# Swapping side chains on a minibinder for a Streptomyces UBC core protein

The target is a UBC core domain-containing protein from Streptomyces, possibly just one domain of it.

Target sequence: MDSTAEVKLKTEATQLTQSPPPADEMLINPCIDGDLFRWKAILLPDASSVFAGRPLPVDITVPPTYPADRPRLRFTEPLYHPNIDTCGSIDMDALSTKWSPEQTVETMLRSVRRLLDEPDVHDPARPEVAELYVLAPQDYRRRARDRDDDSPS

Starting minibinder: EELEELFERLMEDPSWEDLKELLRMVRRFMRESGLSEEEKAQLREQLVDVFYAYAESQRSGDDDSFRYHLELLRERVEALRR

Backbone model:
């Protein structure tokens, strides 16, 4: 007997097989190692993004209370971004679209993909990064593209 | 563009543009080849592994994991084309 979460996640996984997202936006792998509540995704930033040319792996943990409660999404590598902390955790309050049970793992990933290029600078997870984004945007772009040495930790 | 040629180019000189094209071609293969849902799921998992390994190689400078996962994907695709 499947729970509400299991029914919805199986439906989403089937829909993704039949109608996958565009290849230039993301790749989604539901049901990692037989666990329907653990997914992986790759976000592919837009060509105009400061993150362009960089596939961005995302680990996804779905709570048993899904869809009443949202999935948790985390980048596996740090990003220099106002709304993403140094562990790769995404400030979900920064998303322009608030969670609702009608949303899916895919729509949430799409919102995160948009956040990459449209940071929320009001109450950011990393105030120092948000300040650079606002006051020195060329420096921000340089730091965001330089993945080797911008992790103060 | 021929899928085998993409695998060879990526093995020799990894590039983002070729990796994106590989994704498109493998997804086309999955759609057109009459594969079971389990076979599609395994290919999807292997594609994600390739991309995860590519991201790591760009950060670390070490592409051993990328080449390993790319070869696994290449072998799986070839086995399924029979």
């Amino acid at each position: 007997m499947d729970s509400t979460a299991e029914v919805k996640l199986k439906t989403e996984a089937t829909q993704l097989t039949q109608s996958p997202p565009p290849a230039d936006e993301m790749l989604i792998n539901p049901c990692i190692d037989g666990d329907l509540f653990r997914w992986k995704a790759i976000l592919l930033p837009d060509a105009s993004s400061v993150f362009a040319g960089r596939p961005l792996p995302v680990d996804i943990t779905v709570p048993p209370t899904y869809p009443a409660d949202r999935p948790r999404l985390r980048f596996t590598e740090p990003l220099y971004h106002p709304n993403i902390d140094t562990c790769g955790s995404i400030d979900m309050d920064a998303l322009s679209t608030k969670w609702s049970p009608e949303q899916t793992v895919e729509t949430m990933l799409r919102s995160v993909r948009r956040l990459l290029d449209e940071p929320d600078v009001h109450d950011p997870a990393r105030p120092e990064v948000a300040e650079l984004y606002v006051l020195a945007p060329q420096d921000y772009r340089r730091r965001a593209r330089d993945r080797d040495d911008d992790s103060p930790s | 563009e021929e899928l085998e040629e993409l695998f060879e180019r990526l093995m020799e000189d990894p590039s983002w543009e070729d990796l994106k094209e590989l994704l498109r071609m493998v997804r086309r293969f999955m759609r057109e080849s009459g594969l079971s849902e389990e076979e599609k799921a395994q290919l999807r998992e292997q594609l994600v592994d390739v991309f995860y390994a590519y991201a790591e190689s760009q950060r670390s400078g070490d592409d051993d994991s990328f080449r390993y996962h790319l070869e696994l994907l290449r072998e799986r695709v070839e086995a399924l084309r029979r």

Nothing here is measured in the lab: all structures and binding effects are computed predictions.

## Round 1

Does swapping E to N at position 37 loosen the binder's predicted hold on the target? No, the modelled hold becomes much firmer.

On the binder's third helix, E37 only grazes target T17, while the shorter, uncharged N37 settles against it. Binder W16 also picks up target R54. A small neutral side chain may suit the threonine better, though these modest changes hardly explain so large a gain. This becomes the working design.

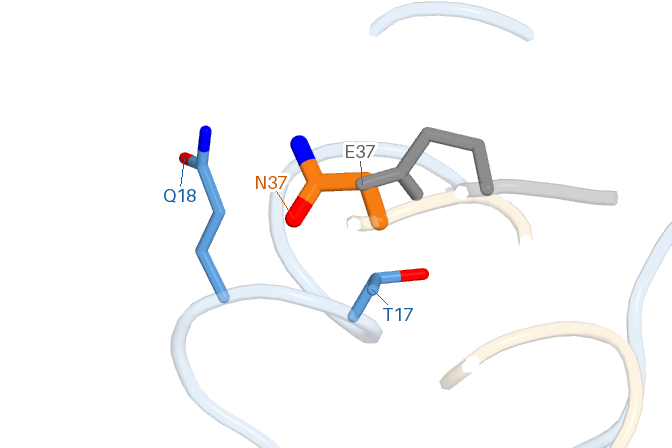
E to N at position 37 near target T17 and Q18, with the old side chain gray, the new one orange and target residues blue. Only one of the repeated predictions is pictured each time, with dashes for its possible hydrogen bonds; the text goes by what most predictions agree on, which may be fewer bonds.

## Round 2

Is the variant with N to F at position 37, R to L at 44 and R to M at 59 an improvement? No, it is a large predicted regression.

All three swaps make helix 3 greasier. F37 still meets target T17, but leucine cannot make R44's hydrogen bonds to target T17 and the I28 backbone, and rests on target L27 and N29 instead. Methionine gives up R59's salt bridge with target E77, and binder F51 leaves target P55. The lost polar links may matter, but no swap can be blamed individually.

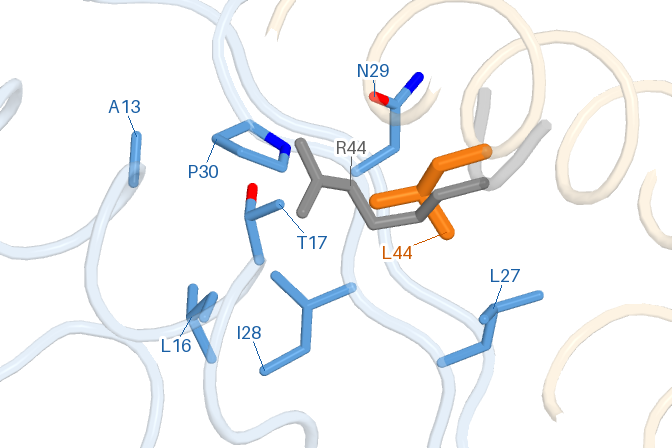
R to L at position 44, with target T17, L27, I28 and N29.

## Round 3

Compared with the working design, do R to L at position 27, A to R at 55 and R to M at 81 improve binding? No, predicted binding declines.

On helix 2, R27 lies against target P20 and A23 and hydrogen-bonds to the P21 backbone, whereas leucine hardly reaches the target. On helix 3, R55 trades alanine's contact with target P57 for a salt bridge to target E77. Position 81, on helix 4, makes no lasting contact. Binder W16 also loses target L44, G53 and R54, so the losses plausibly outweigh the new bridge.

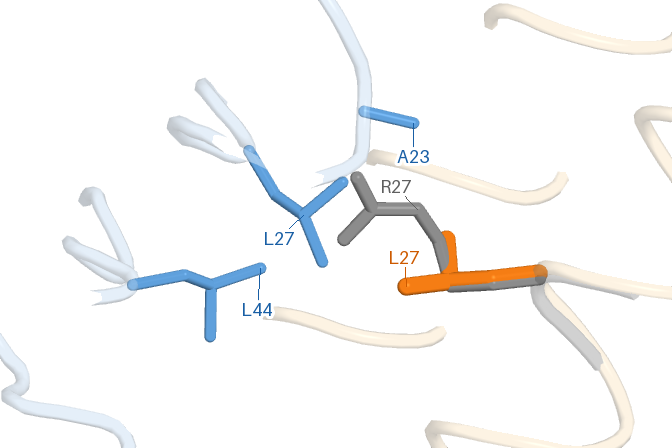
R to L at position 27 near target A23, L27 and L44, with the old binder laid onto the new pose.

## Round 4

Do N to Q at position 37, E to R at 45 and R to W at 59 help or harm? Together they harm predicted binding badly.

The longer Q37 only brushes target T17 and Q18. R45, also on helix 3, adds target P30 to its contact with N29, while W59 replaces the salt bridge to target E77 with a hydrogen bond to the T76 backbone. The binder shifts and its W16 loses several partners, leaving no single culprit.

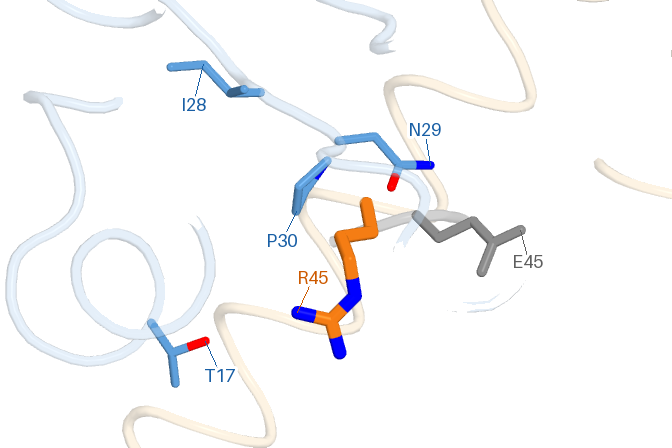
E to R at position 45, beside target I28, N29 and P30.

## Round 5

Does Y to H at position 52 weaken the hold? Yes, the predicted hold is greatly reduced.

Y52 extends from helix 3 across target K40, I42, P57 and T76, hydrogen-bonding to D59 and the V58 backbone. With histidine, no reliable binding arrangement emerges. The smaller ring may be unable to anchor this particular design, but there are no dependable contacts to check.

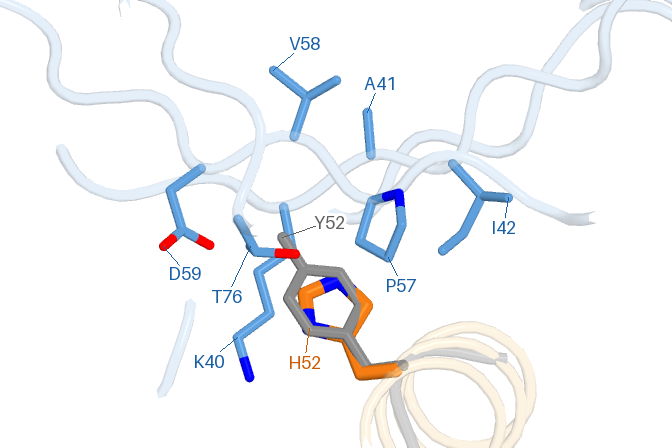
Y to H at position 52, laid onto the earlier pose near target K40, I42, V58 and D59.

## Round 6

Does Y to R at position 52 represent an improvement? No, the prediction is far worse.

Again the binder cannot be placed with confidence. Arginine can donate hydrogen bonds, but it is flexible, lacks a ring and would bring positive charge near target K40, any of which might count against it.

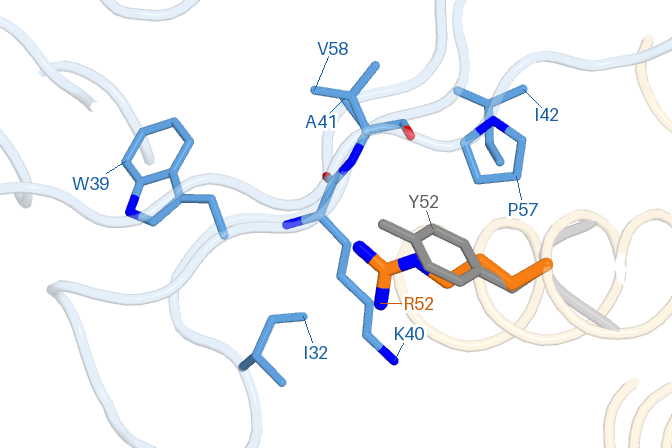
Y to R at position 52, laid onto the earlier pose near target K40, I42 and P57.

## Round 7

Against the working design, is binding better with L to F at position 23, R to E at 27 and E to W at 56? No, it is predicted to decline.

On helix 2, F23 keeps leucine's contacts with target A23 and L27 and adds L44. E27 retains only target A23, losing P20 and the hydrogen bond to P21. Position 56, on helix 3, stays out of contact, and binder R59 loses its salt bridge. Extra hydrophobic contact seems not to repay those losses.

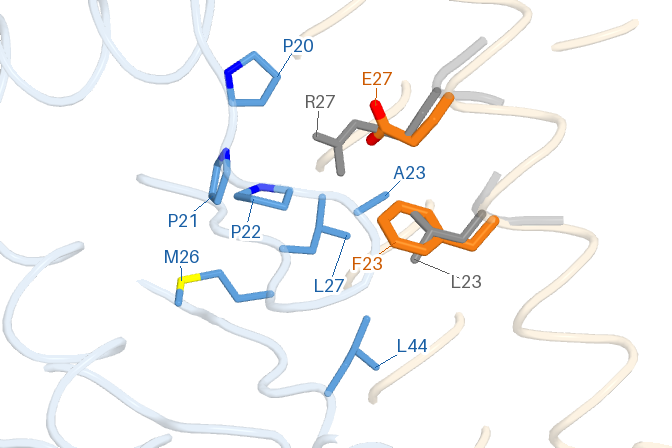
L to F at position 23 and R to E at 27, near target P21, A23, L27 and L44.

## Round 8

Do E to S at position 1, W to E at 16 and Y to H at 52 help or harm? They help predicted binding.

Position 1, at the binder's tip, has no steady target contact. On helix 2, W16's packing against target L44, G53, R54 and P55 gives way to a salt bridge between E16 and target R147. Binder K20 now meets target P55 and hydrogen-bonds to the G53 backbone, and binder L23 moves from target A23 to L44. H52 hydrogen-bonds to the backbone of target A41 and V58, on neighbouring strands.

Histidine alone fares very poorly in round 5, so its effect depends on its company. Perhaps removing the bulky tryptophan lets the binder reseat. All three swaps enter the working design.

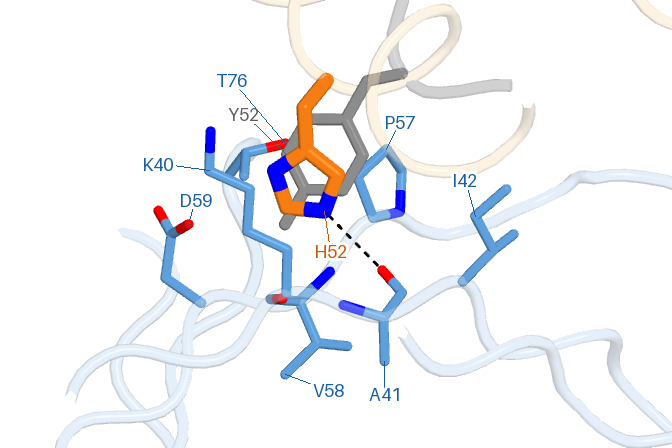
Y to H at position 52, with target K40, A41, P57, V58 and D59.

## Round 9

Does E to N at position 45 reduce the hold? No, the computed hold is about the same.

Asparagine loses touch with target P30 but keeps the packing and hydrogen bond with target N29. That bond uses the binder's backbone, which may explain the tolerance. E45 stays.

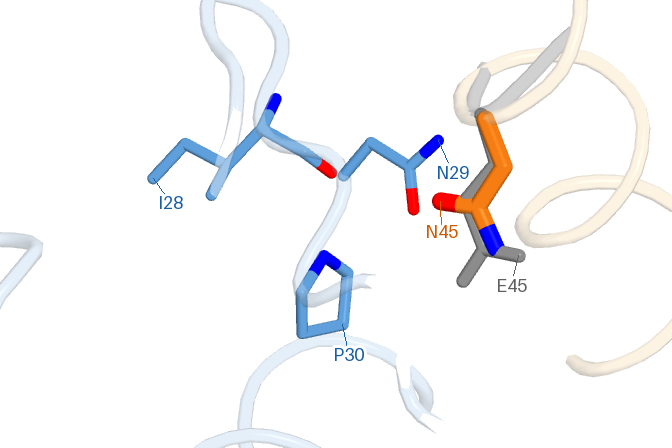
E to N at position 45, beside target N29 and P30.

## Round 10

Is A to R at position 55, without other swaps, an improvement? No, predicted binding is neither better nor worse.

Alanine only skims target P57 and T76. Arginine reaches P57 and forms a salt bridge with target E77, but also approaches the positive target R147, and binder R59 loses its hydrogen bond to target T76. These effects may cancel, and A55 stays.

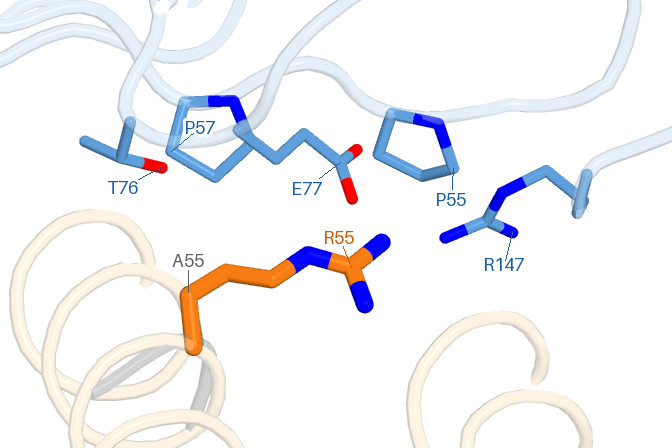
A to R at position 55, near target P57, E77 and R147.

## Round 11

Compared with the working design, does L to K at position 23 improve binding? No, predicted binding falls sharply.

Binder L23 rests on target L44, and with lysine there is no trustworthy pose. A charge probably sits poorly on this hydrophobic patch.

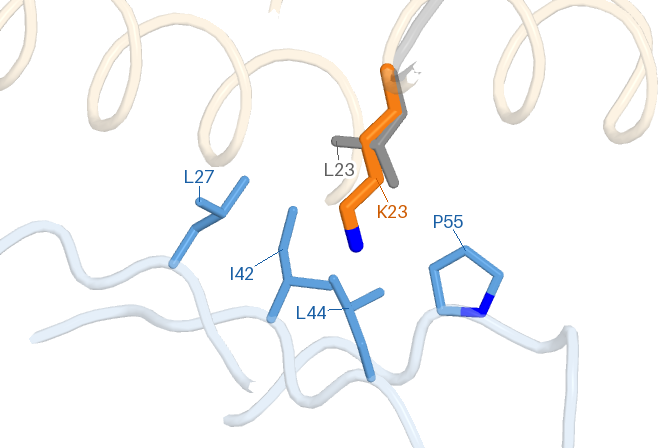
L to K at position 23, laid onto the earlier pose near target L27, I42, L44 and P55.

## Round 12

Does R to N at position 76 help or harm predicted binding? Neither, really.

This helix 4 position makes no lasting target contact with either side chain, which fits the result. R76 stays.

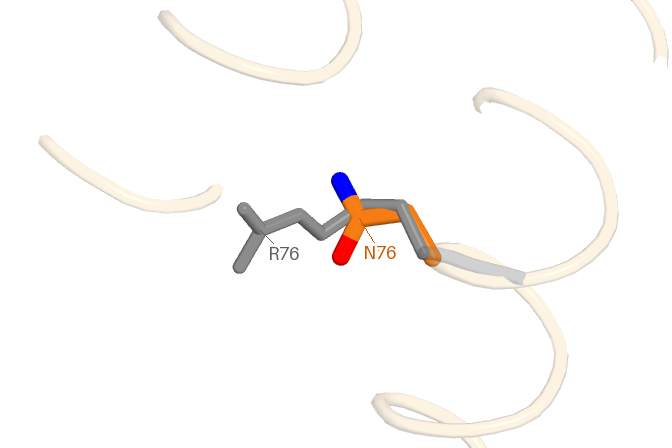
R to N at position 76, with no target residue close enough to draw.

## Round 13

Do A to P at position 41, E to S at 45 and L to I at 47 loosen the hold? Yes, the modelled hold is reduced.

All three lie on helix 3. P41 still touches target T17, but proline tends to distort helices, and nearby binder N37 loses target T17 and Q18. S45 adds a hydrogen bond to target N29 but loses P30. The branched I47 barely reaches target L27, where leucine packs. Either helix strain or poorer packing could be responsible.

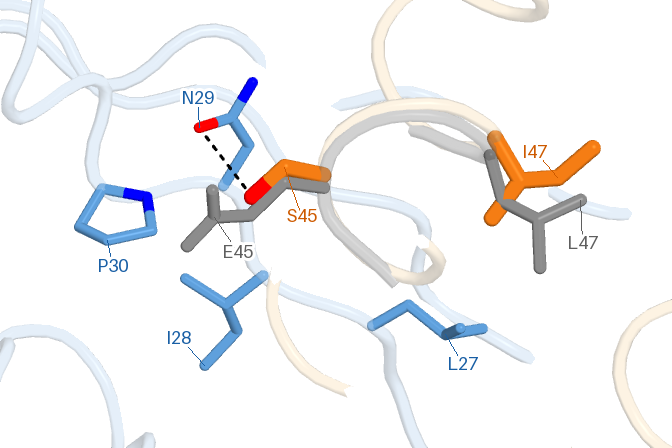
E to S at position 45 and L to I at 47, near target L27, N29 and P30.

## Round 14

Is E to D at position 38 an improvement? No, the prediction is essentially unchanged.

From helix 3, E38 touches target T17 and hydrogen-bonds to Q18. The shorter aspartate largely lets go, and binder N37 loses its own bond to Q18. Those bonds apparently contribute little. E38 stays.

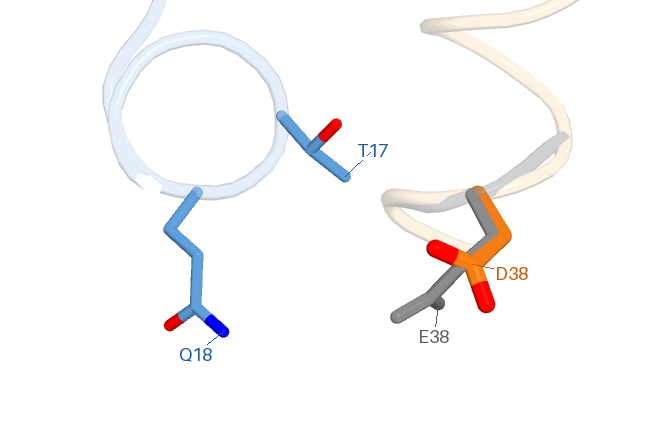
E to D at position 38, near target T17 and Q18.

## Round 15

Relative to the working design, does H to F at position 52 bind better? No, predicted binding declines.

Phenylalanine touches more of the target, adding I42 and T76, and binder D49 gains a salt bridge with target K40. But this ring cannot hydrogen-bond to the backbone of target A41 and V58. Those bonds seem more valuable than extra packing, so H52 stays.

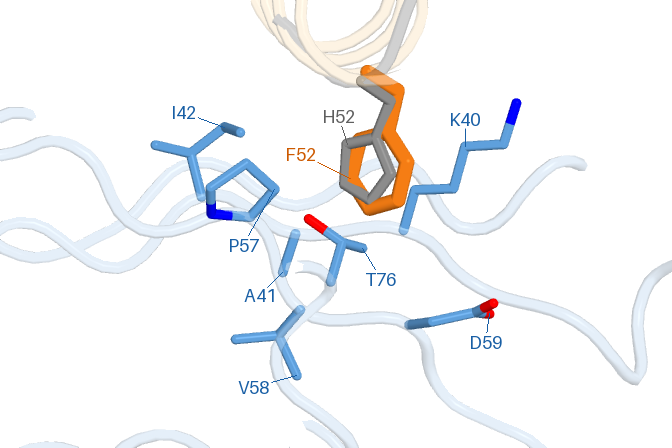
H to F at position 52, with target A41, I42, V58 and T76.

## Round 16

Do K to L at position 20, E to Q at 45 and F to L at 51 help or harm? They do heavy harm to predicted binding.

L20 keeps target P55 but cannot make lysine's hydrogen bond to the G53 backbone. On helix 3, L51 keeps target I42 but loses P55, and binder R44 drops its bond to the target L16 backbone. Q45 preserves glutamate's contacts, so suspicion falls on the two leucines, though neither is tested alone.

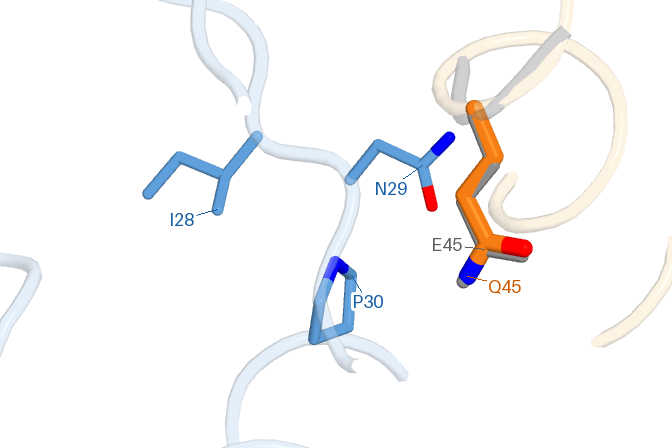
E to Q at position 45, beside target N29 and P30.

## Round 17

Does E to D at position 45 weaken the hold? No, the predicted hold is about level.

Like asparagine, aspartate gives up target P30 while keeping the packing and backbone-mediated bond with N29. The P30 contact looks dispensable. E45 stays.

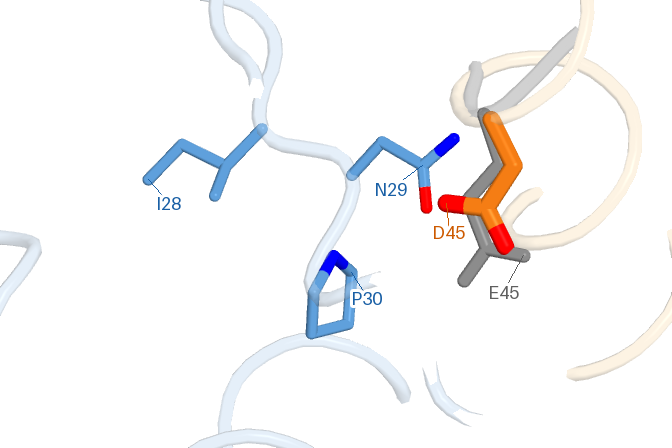
E to D at position 45, beside target N29 and P30.

## Round 18

Is R to K at position 59 an improvement? No, computed binding is on a par.

Both long, positive side chains hydrogen-bond to the backbone of target T76, which probably makes them interchangeable. R59 stays.

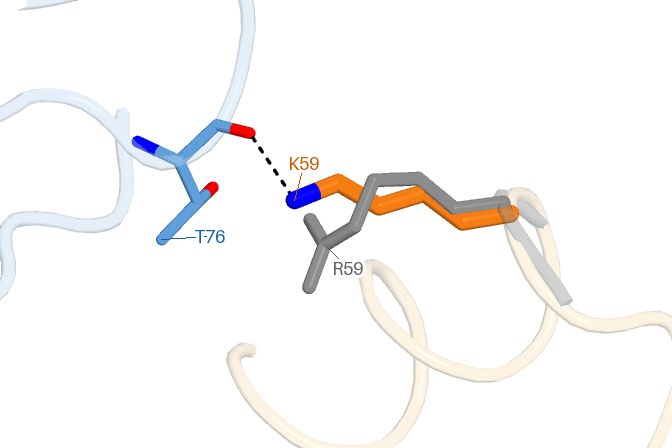
R to K at position 59, next to target T76.

## What this target wants from a binder

The best design comes from round 8 and is predicted to bind far better than the start. It carries E to S at position 1, W to E at 16, E to N at 37 and Y to H at 52.

Final sequence: SELEELFERLMEDPSEEDLKELLRMVRRFMRESGLSNEEKAQLREQLVDVFHAYAESQRSGDDDSFRYHLELLRERVEALRR

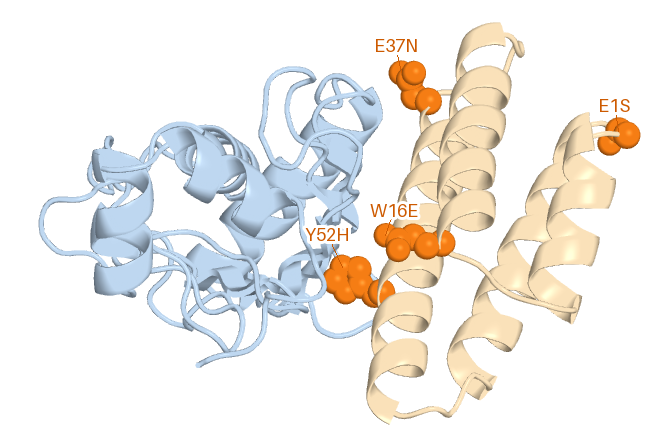
The final complex, with the target pale blue, the binder pale orange and side chains that differ from the start as orange spheres.

The predictions favor a hydrophobic centre, with binder L23, L47, V48 and F51 covering target L27, I42, L44 and P55. Beside it, position 52 does best with a ring that can hydrogen-bond to the target's strands: tyrosine alongside W16, or histidine alongside S1 and E16, which pairs with target R147.

Around the rim, they favor a small, neutral N37 against target T17, and long, positive side chains at binder positions 20, 27, 44 and 59 that bond to the target's backbone. The evidence for those four comes mostly from combined swaps. Binder positions 38, 45, 55 and 76 tolerate the single swaps tried.

The predictions argue against lysine at 23, arginine or phenylalanine at 52, and histidine there without its accompanying swaps. More tentatively, they discourage proline within helix 3 and trading the rim's backbone hydrogen bonds for hydrophobic bulk.